# A Helical Minibinder on a Lipoyl-Binding Domain: Problems and Solutions

The target is a lipoyl-binding domain-containing protein from a Bacillota bacterium. Its binding site poses a mixed chemical problem. Greasy side chains and prolines ask to be covered, but acidic and basic residues stand among them, and stretches of strand backbone offer hydrogen bonds. A binder must bury the first group without leaving the others unanswered. Both the structures and the outcomes here are computed by a model that scores predicted interfaces; nothing is measured.

Target sequence: MKIKPRFVELKVPLLTGDETLMTVGEWLVTVGDPVEIDQDLVELIFDDETFRLPSPLDGVLVAIETETGLMVEPGQVLAILEMY

Starting binder, a 75-residue minibinder: MEEIIKELEKELEKNKGKGFKNPKDQLIYVLIKLKLKLYEYLKEFENGKMSSKQFIVIIEVFVDGGEQLYNQIMQ

Co-folded model of the target and the binder:
């Protein structure tokens, strides 16, 4: 790679602020997996529903910071992605 | 909206699978791809295939990710 590596934090989304208890659902990818823009990476559970968070870049999942089942807050880091 | 999608697809095809001259061109490519995907999600939302909450989650994730990349490359 001739370009400096760029890392992006996948974060719990900042929504309206009235969401009930947010928890991490299933991780749909594994550390080391290539990821593509719009590929679903992880589920968040709030408001008694399951929501999918897609990758915002083409790259690699390099770390999972918050495991399935943990309670989370808006802005909390879920994973680290490296852009190609 | 179909015209915008077609234009974005055409622009992406020009650079698909090619190396980038510099990080600014790479950023522009990523932002165009994010814009295309947002229009595709908007179509799903308008057609009743996606809830407003799911659509808002996608928007926030894309905007935050794009902002992080922009700040790293343009700073």
């Amino acid at each position: 790679m001739k370009i400096k590596p760029r890392f992006v934090e996948l974060k719990v989304p900042l929504l309206t602020g009235d969401e009930t208890l947010m928890t991490v659902g299933e991780w749909l990818v594994t550390v080391g997996d290539p990821v593509e823009i719009d590929q679903d990476l992880v589920e968040l559970i709030f408001d008694d529903e399951t929501f999918r968070l897609p990758s915002p870049l083409d790259g690699v999942l390099v770390a999972i910071e918050t495991e399935t089942g943990l309670m989370v807050e808006p802005g909390q880091v879920l994973a680290i992605l490296e852009m190609y | 909206m179909e015209e915008i999608i077609k234009e974005l697809e055409k622009e992406l095809e020009k650079n698909k699978g090619k190396g980038f001259k510099n990080p600014k061109d790479q950023l522009i490519y990523v932002l165009i791809k994010l814009k295309l995907k947002l229009y595709e999600y908007l179509k799903e939302f308008e057609n009743g295939k996606m809830s407003s909450k799911q659509f808002i989650v996608i928007i926030e994730v894309f905007v935050d990710g794009g902002e992080q990349l922009y700040n790293q490359i343009m700073q």

The starting binder works through two helices. Helix 2 lies near target residues Ile37, Asp38, Pro56 and Met83. Helix 3 covers Pro13, Leu15, Phe51, Leu53 and Pro54, then runs on to Arg6, Val8 and Glu9. This design is the first reference, and each mutant is compared with the reference of its moment.

## 1. Gln68Phe

Problem: Binder residue Gln68, on helix 3, rests against target Val8 and Glu9, and its side chain hydrogen-bonds to the backbone of Glu9. Is Gln68Phe harmful or helpful to the complex with the target?

Solution: Harmful, by a wide margin, in the model's prediction. Phe68 lies against Phe7 and Val8, but the hydrogen bond to Glu9 is gone. The likely reason is that a nonpolar ring cannot replace that polar contact. The reference stays unchanged.

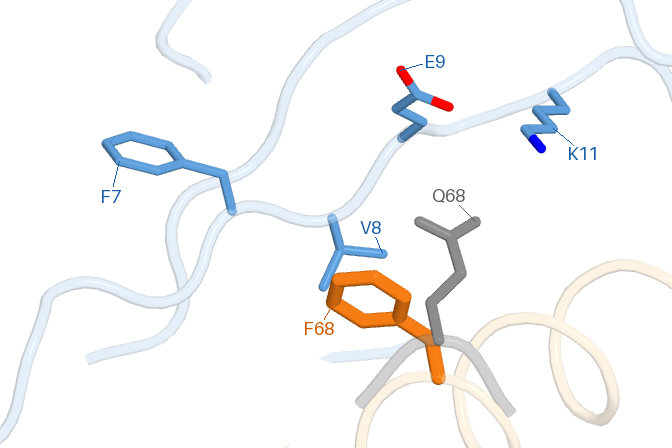
Gln68Phe beside target residues Phe7, Val8, Glu9 and Lys11, with the old side chain in gray, the new one in orange and the target in blue. The close-ups each come from a single predicted structure, whose polar contacts are dashed; the text goes by what most predictions agree on, which may be fewer bonds.

## 2. Lys33Tyr

Problem: Lys33, on helix 2 of the binder, leans on target Ile37 and forms a salt bridge with target Asp58. Is it correct to say that the Lys33Tyr mutant outperforms the reference in binding the target?

Solution: Incorrect; it is predicted to underperform badly. Tyr33 touches Ile37 and Asp38, but the salt bridge disappears. Tyrosine carries no positive charge to pair with Asp58, which probably accounts for at least part of the loss. The reference keeps Lys33.

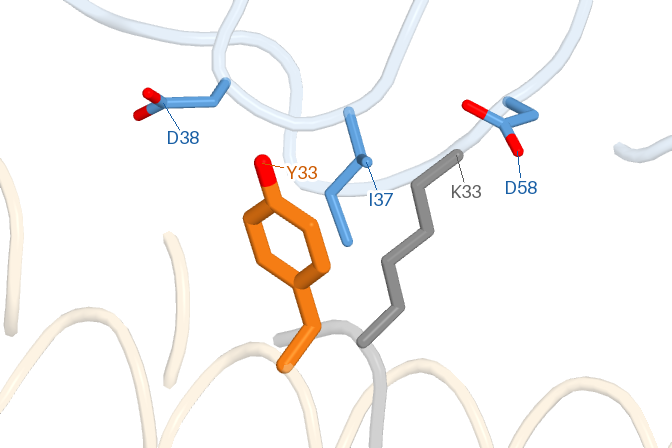
Lys33Tyr beside target residues Ile37, Asp38 and Asp58.

## 3. Leu34Gln

Problem: Leu34, the next residue on helix 2, makes nonpolar contact with target Ile37 and Pro56. Would you kindly say whether Leu34Gln looks like a gain or a loss for binding?

Solution: Seemingly neither; the prediction is a wash. Gln34 gives up the nonpolar contacts and hydrogen-bonds to the backbone of Pro56, while binder Val61 now reaches Pro56 as well. Perhaps the new polar contact offsets the lost greasy one. With no clear gain, Leu34 stays in the reference.

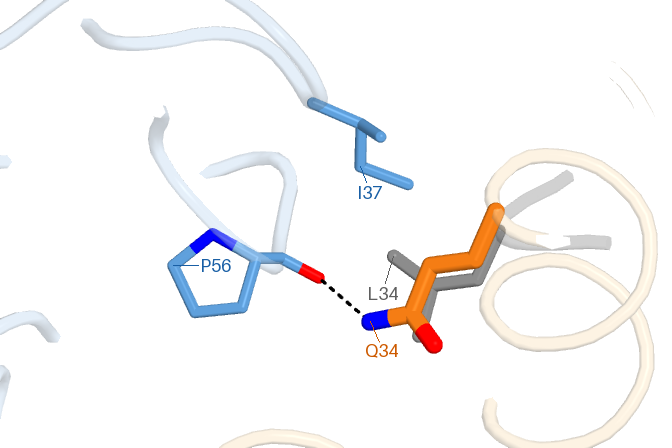
Leu34Gln beside target residues Ile37 and Pro56.

## 4. Phe62Trp

Problem: Phe62, on helix 3, touches four target residues: Ile37, Asp38, Pro54 and Pro56. Does Phe62Trp, a swap of one aromatic for a larger one, make this binder stickier to the target?

Solution: No, far less sticky, according to the model. Trp62 keeps only Pro56, and nearby binder residues Leu34, Glu60 and Leu69 each lose a contact too. The bulkier side chain probably does not fit the space that phenylalanine fills. Phe62 remains in the reference.

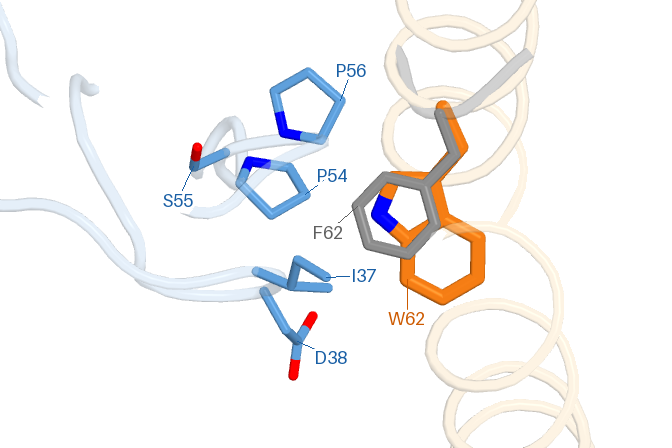
Phe62Trp beside target residues Ile37, Asp38, Pro54, Ser55 and Pro56.

## 5. Gln68Asn

Problem: Position 68 again, where the reference Gln68 contacts target Val8 and Glu9 and hydrogen-bonds to the Glu9 backbone. Asparagine has the same amide on a shorter side chain. Is Gln68Asn harmful or helpful to the complex?

Solution: Harmful, the model predicts, though less drastically than phenylalanine here. Asn68 still meets Val8 but loses Glu9 and the hydrogen bond. The shorter side chain probably falls short of the strand backbone. Gln68 stays.

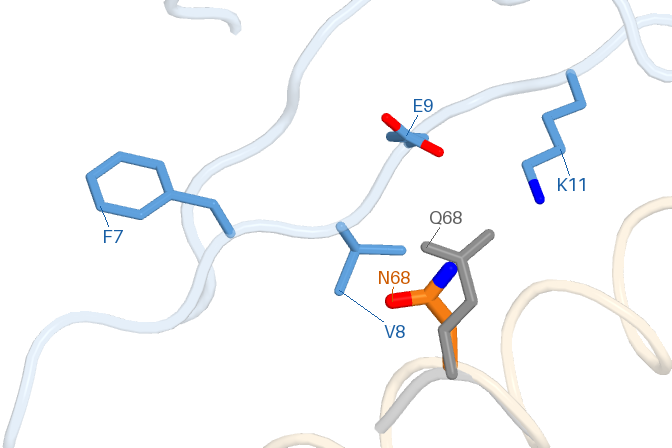
Gln68Asn beside target residues Phe7, Val8, Glu9 and Lys11.

## 6. Lys37Tyr + Tyr41Trp

Problem: Both positions sit on helix 2 beside target Asp38. Lys37 forms a salt bridge with it and also touches Ile37; Tyr41 lies against it and hydrogen-bonds to its backbone. Is it correct to say that the double mutant outperforms the reference?

Solution: Incorrect; a large drop is predicted. Tyr37 still touches Ile37 and Asp38, and Trp41 hydrogen-bonds to Asp38, but the salt bridge is lost. Removing a positive charge beside an acid is a plausible cause, though the two substitutions are not separated. Neither is kept.

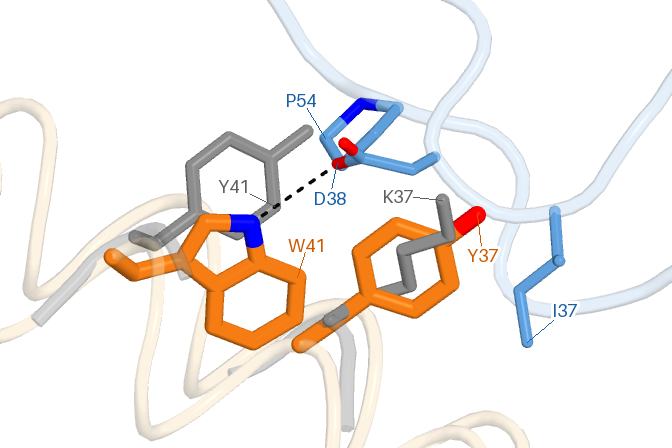
Lys37Tyr and Tyr41Trp beside target residues Ile37, Asp38 and Pro54.

## 7. Gln26Met + Leu34Tyr + Val57Leu + Gln68His

Problem: Gln26, on helix 2, touches target Met83 and hydrogen-bonds to the backbone of Tyr84. Leu34 covers Ile37 and Pro56, Val57 sits among Pro13, Leu15, Phe46 and Leu53, and Gln68 holds Glu9. Would you call this quadruple mutant a gain or a loss?

Solution: Seemingly a loss, and a large one in the prediction. Met26 cannot keep the hydrogen bond to Tyr84, yet Tyr34 gains one to the Pro56 backbone, Leu57 stays in its greasy surroundings and His68 retains Glu9. These contacts do not explain so steep a fall, and no single substitution can be blamed. All four are dropped.

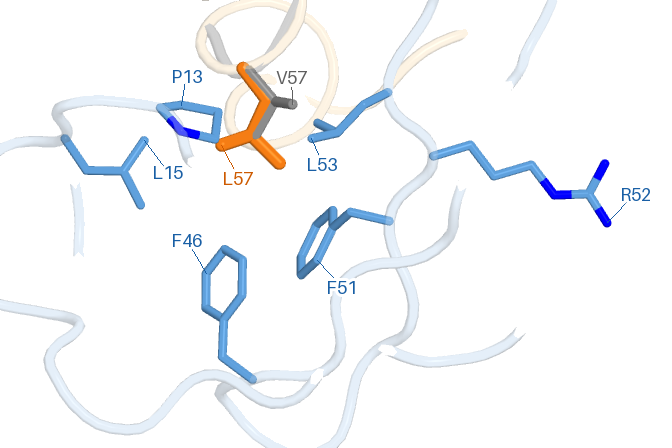
Val57Leu beside target residues Pro13, Leu15, Phe46, Phe51, Arg52 and Leu53.

## 8. Ile56Val + Glu60Tyr

Problem: On helix 3, Ile56 only grazes target Leu15, while Glu60 lies against Pro13 and Leu14. Does this pair of substitutions make the binder stickier to the target?

Solution: No, about equally sticky, by the model's estimate. Val56 makes firmer contact with Leu15 and Tyr60 keeps both of its neighbors, but binder Val57 loses Phe46. These small shifts may simply cancel. The reference is unchanged.

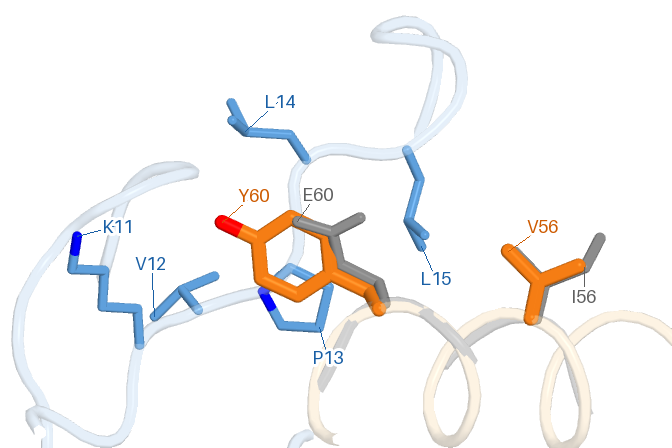
Ile56Val and Glu60Tyr beside target residues Lys11, Val12, Pro13, Leu14 and Leu15.

## 9. Gln26Arg + Tyr41His

Problem: Gln26 touches target Met83 and hydrogen-bonds to the Tyr84 backbone; Tyr41, further along helix 2, contacts Asp38 and hydrogen-bonds to its backbone. Is this double mutant harmful or helpful to the complex?

Solution: Helpful, the model predicts. Arg26 preserves both of the old contacts, and His41 still lies against Asp38, now hydrogen-bonding to the residue's side chain instead of its backbone. A basic arginine and a histidine may suit a site with exposed acids, but the pair is not split, so neither earns the credit alone. Both Arg26 and His41 enter the reference.

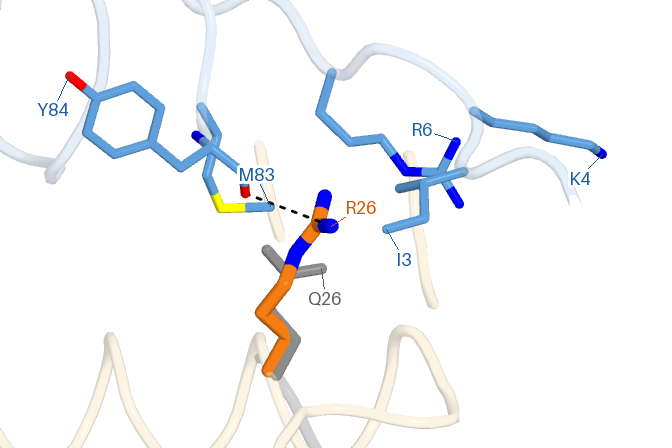
Gln26Arg beside target residues Ile3, Lys4, Arg6, Met83 and Tyr84.

## 10. Pro23Asp + Ile58Thr

Problem: Pro23, on helix 2, scarcely meets target Arg6, and Ile58, on helix 3, rests on Pro54. Is it correct to say that the mutant with both substitutions outperforms the reference?

Solution: Incorrect; performance is predicted to be on par. Asp23 forms a salt bridge with Arg6, as opposite charges allow, and Thr58 still covers Pro54. Arg26 also gains a hydrogen bond to the Lys4 backbone, while Gln54 loses Phe51. The added polar contacts bring no clear predicted benefit, and the reference stands.

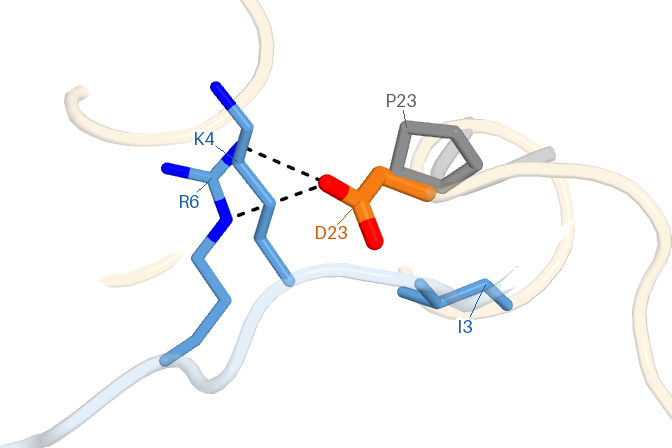
Pro23Asp beside target residues Ile3, Lys4 and Arg6.

## 11. Pro23Asp

Problem: Here the same proline, with its faint contact to target Arg6, is replaced alone. Would you say that Pro23Asp is a gain or a loss for binding?

Solution: Seemingly neither; the model puts it level with the reference. The salt bridge to Arg6 forms again, and Arg26 hydrogen-bonds to the backbones of Lys4 and Met83. Glu60 loses Leu14. A salt bridge at a solvent-exposed edge often adds little, which may be the case here. Pro23 stays for now.

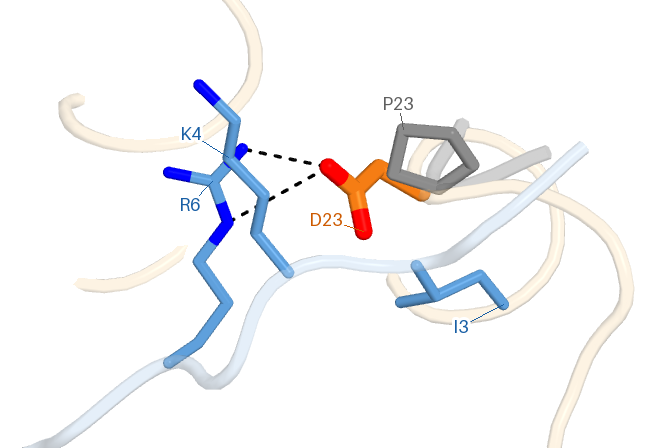
Pro23Asp beside target residues Ile3, Lys4 and Arg6.

## 12. Val57Ile

Problem: In the current reference, Val57 on helix 3 touches target Pro13, Leu15 and Leu53. Does Val57Ile, which adds a little nonpolar bulk, make this binder stickier?

Solution: No, about equally sticky in the prediction. Ile57 keeps those three neighbors and adds Phe46 and Phe51, as a larger greasy side chain can, while Glu60 loses Leu14. The wider contact does not show up as a better ranking. Val57 is retained.

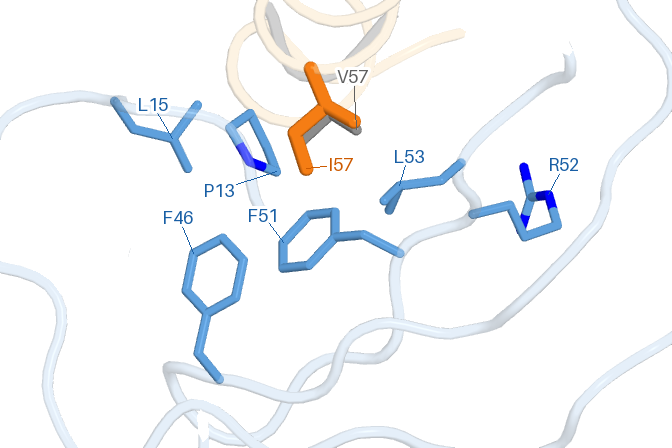
Val57Ile beside target residues Pro13, Leu15, Phe46, Phe51, Arg52 and Leu53.

## 13. Pro23Asp + Val57Ile

Problem: Two substitutions already seen singly are now combined: Pro23 barely reaches target Arg6, and Val57 touches Pro13, Leu15 and Leu53. Is the combination harmful or helpful to the complex?

Solution: Neither; roughly neutral, the model predicts. Asp23 again pairs with Arg6, and Ile57 again spreads to Phe46 and Phe51, while binder Leu69 loses Leu57 and Glu60 loses Leu14. The two sets of contacts coexist without a visible bonus. The reference does not change.

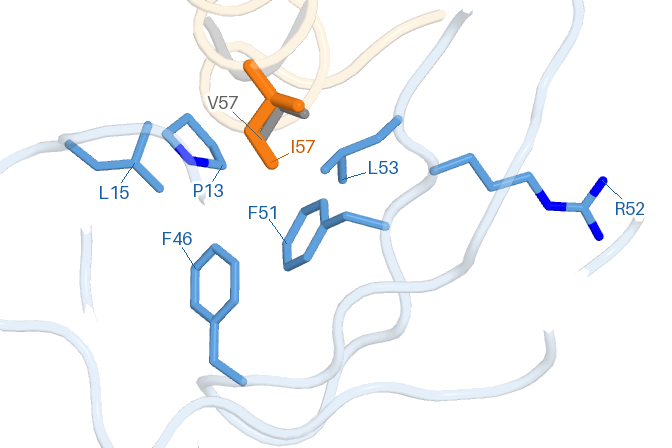
Val57Ile beside target residues Pro13, Leu15, Phe46, Phe51, Arg52 and Leu53.

## 14. Gln54Ile + Val57Trp + Ile58Met + Phe62Asp

Problem: All four positions lie on helix 3. Gln54 contacts target Phe51 and hydrogen-bonds to the Arg52 backbone; Val57 meets Pro13, Leu15 and Leu53; Ile58 covers Pro54; Phe62 touches Asp38, Pro54 and Pro56. Is it correct to say that this mutant outperforms the reference?

Solution: Incorrect; it is predicted to underperform by a wide margin. The model cannot place the four new side chains reliably, so there are no new contacts to interpret. Asp62 would bring a negative charge near Asp38, one possible contributor among several. None of the four is kept.

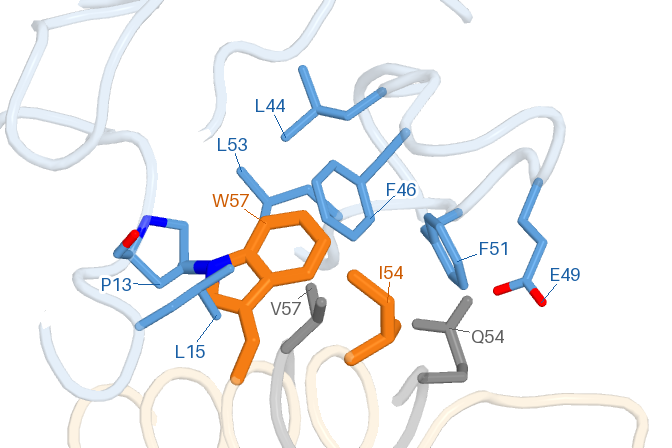
Gln54Ile and Val57Trp beside target residues Pro13, Leu15, Leu44, Phe46, Glu49, Phe51 and Leu53.

## 15. Gly17Lys + Pro23Asp + Val57Ile + Ile58Thr

Problem: Gly17, on helix 1, has no steady contact with the target. Pro23 barely meets Arg6, Val57 touches Pro13, Leu15 and Leu53, and Ile58 rests on Pro54. Would you judge this mutant a gain or a loss?

Solution: Seemingly a gain, in the model's prediction. Asp23 pairs with Arg6, Ile57 reaches Phe46 and Phe51 but leaves Leu53, and Thr58 keeps Pro54. Lys17 still touches nothing steadily. The contacts resemble those of earlier, neutral mutants, so they do not explain the gain, and the credit cannot be assigned. All four substitutions join Arg26 and His41 in the reference.

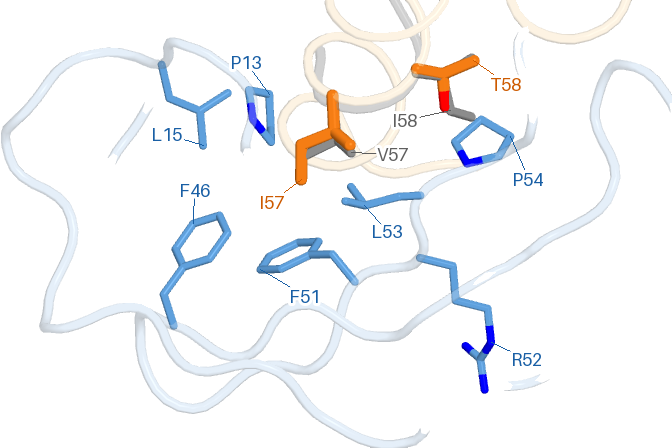
Val57Ile and Ile58Thr beside target residues Pro13, Leu15, Phe46, Phe51, Arg52, Leu53 and Pro54.

## 16. Lys33Leu

Problem: Lys33 still leans on target Ile37 and pairs with Asp58. Leucine could keep the first contact but not the second. Does Lys33Leu make this binder stickier to the target?

Solution: No, less sticky, the model predicts. Leu33 stays against Ile37, and Ile57 regains Leu53, but the salt bridge to Asp58 is lost, as is Arg26's hydrogen bond to the Met83 backbone. As with tyrosine at this position, the missing positive charge is the likely culprit. Lys33 remains.

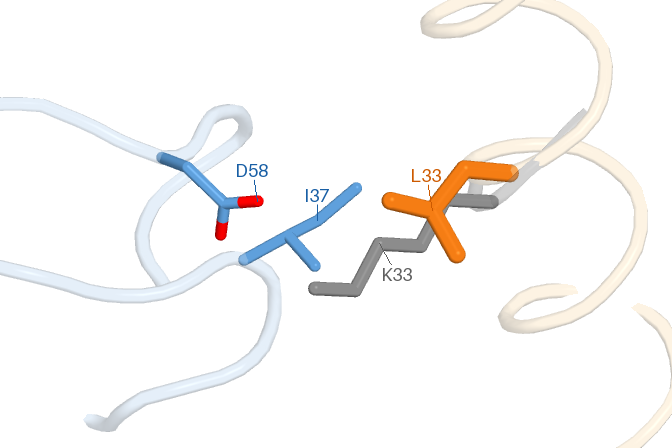
Lys33Leu beside target residues Ile37 and Asp58.

## 17. Val30Ile

Problem: Val30, on helix 2, only brushes target Ile37, Pro56 and Met83. Is Val30Ile harmful or helpful to the complex with the target?

Solution: Helpful, according to the prediction. Ile30 settles firmly against Ile37 and Met83. Asp23 also adds a salt bridge with Lys2 and touches Arg6 and Met83, though Arg26 loses its hydrogen bond to the Met83 backbone. The slightly larger nonpolar side chain probably covers its greasy neighbors better. Ile30 is carried forward.

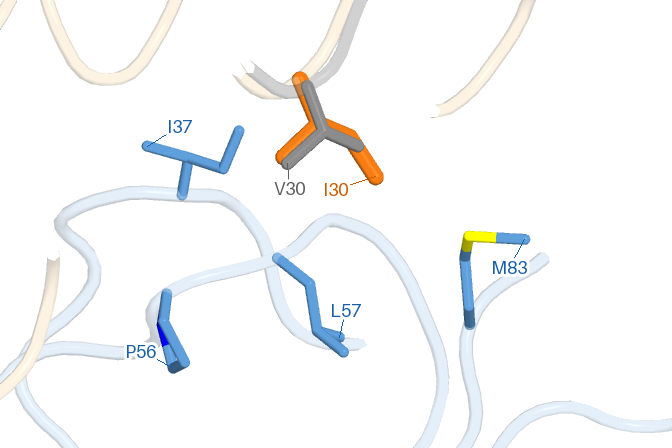
Val30Ile beside target residues Ile37, Pro56, Leu57 and Met83.

## The final design

The Val30Ile mutant is the best design overall, and it is predicted to be far better than the starting binder. It carries Gly17Lys, Pro23Asp, Gln26Arg, Val30Ile, Tyr41His, Val57Ile and Ile58Thr.

Final binder sequence: MEEIIKELEKELEKNKKKGFKNDKDRLIYILIKLKLKLYEHLKEFENGKMSSKQFIITIEVFVDGGEQLYNQIMQ

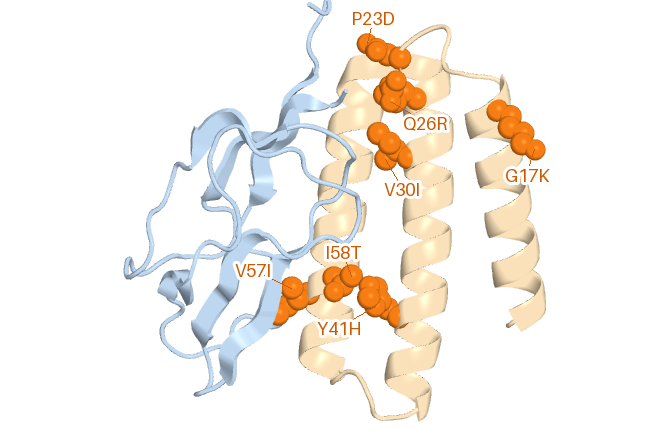
The whole final complex, with the target in pale blue, the binder in pale orange and the side chains that differ from the start shown as orange spheres.

## What this target wants from a binder

The predictions favor a binder that matches greasy surface with fitted nonpolar side chains and answers charge with opposite charge. At position 33, a lysine that reaches Asp58 is the clearest need, since both uncharged replacements rank lower. At 68, glutamine suits the Glu9 backbone; asparagine and phenylalanine both lose that hydrogen bond and rank lower. Histidine keeps it, but is seen only within a losing group.

Position 62 favors phenylalanine near Pro54 and Pro56. Tryptophan alone is much worse, and aspartate appears only in a failing combination. Position 30 gains from isoleucine against Ile37 and Met83. Position 57 accepts valine or isoleucine about equally, whereas leucine and tryptophan are seen only in poor combinations. Position 34 tolerates leucine or glutamine.

Other lessons are less certain. Arg26 and His41 help as a pair, near Tyr84 and Asp38. Asp23 answers Arg6 but is neutral alone. Keeping Lys37 near Asp38 looks prudent, though its loss is tested only alongside another change. What to avoid, on these predictions, is giving up a charge pair or a backbone hydrogen bond for nonpolar contact, or forcing a larger ring where phenylalanine already fits.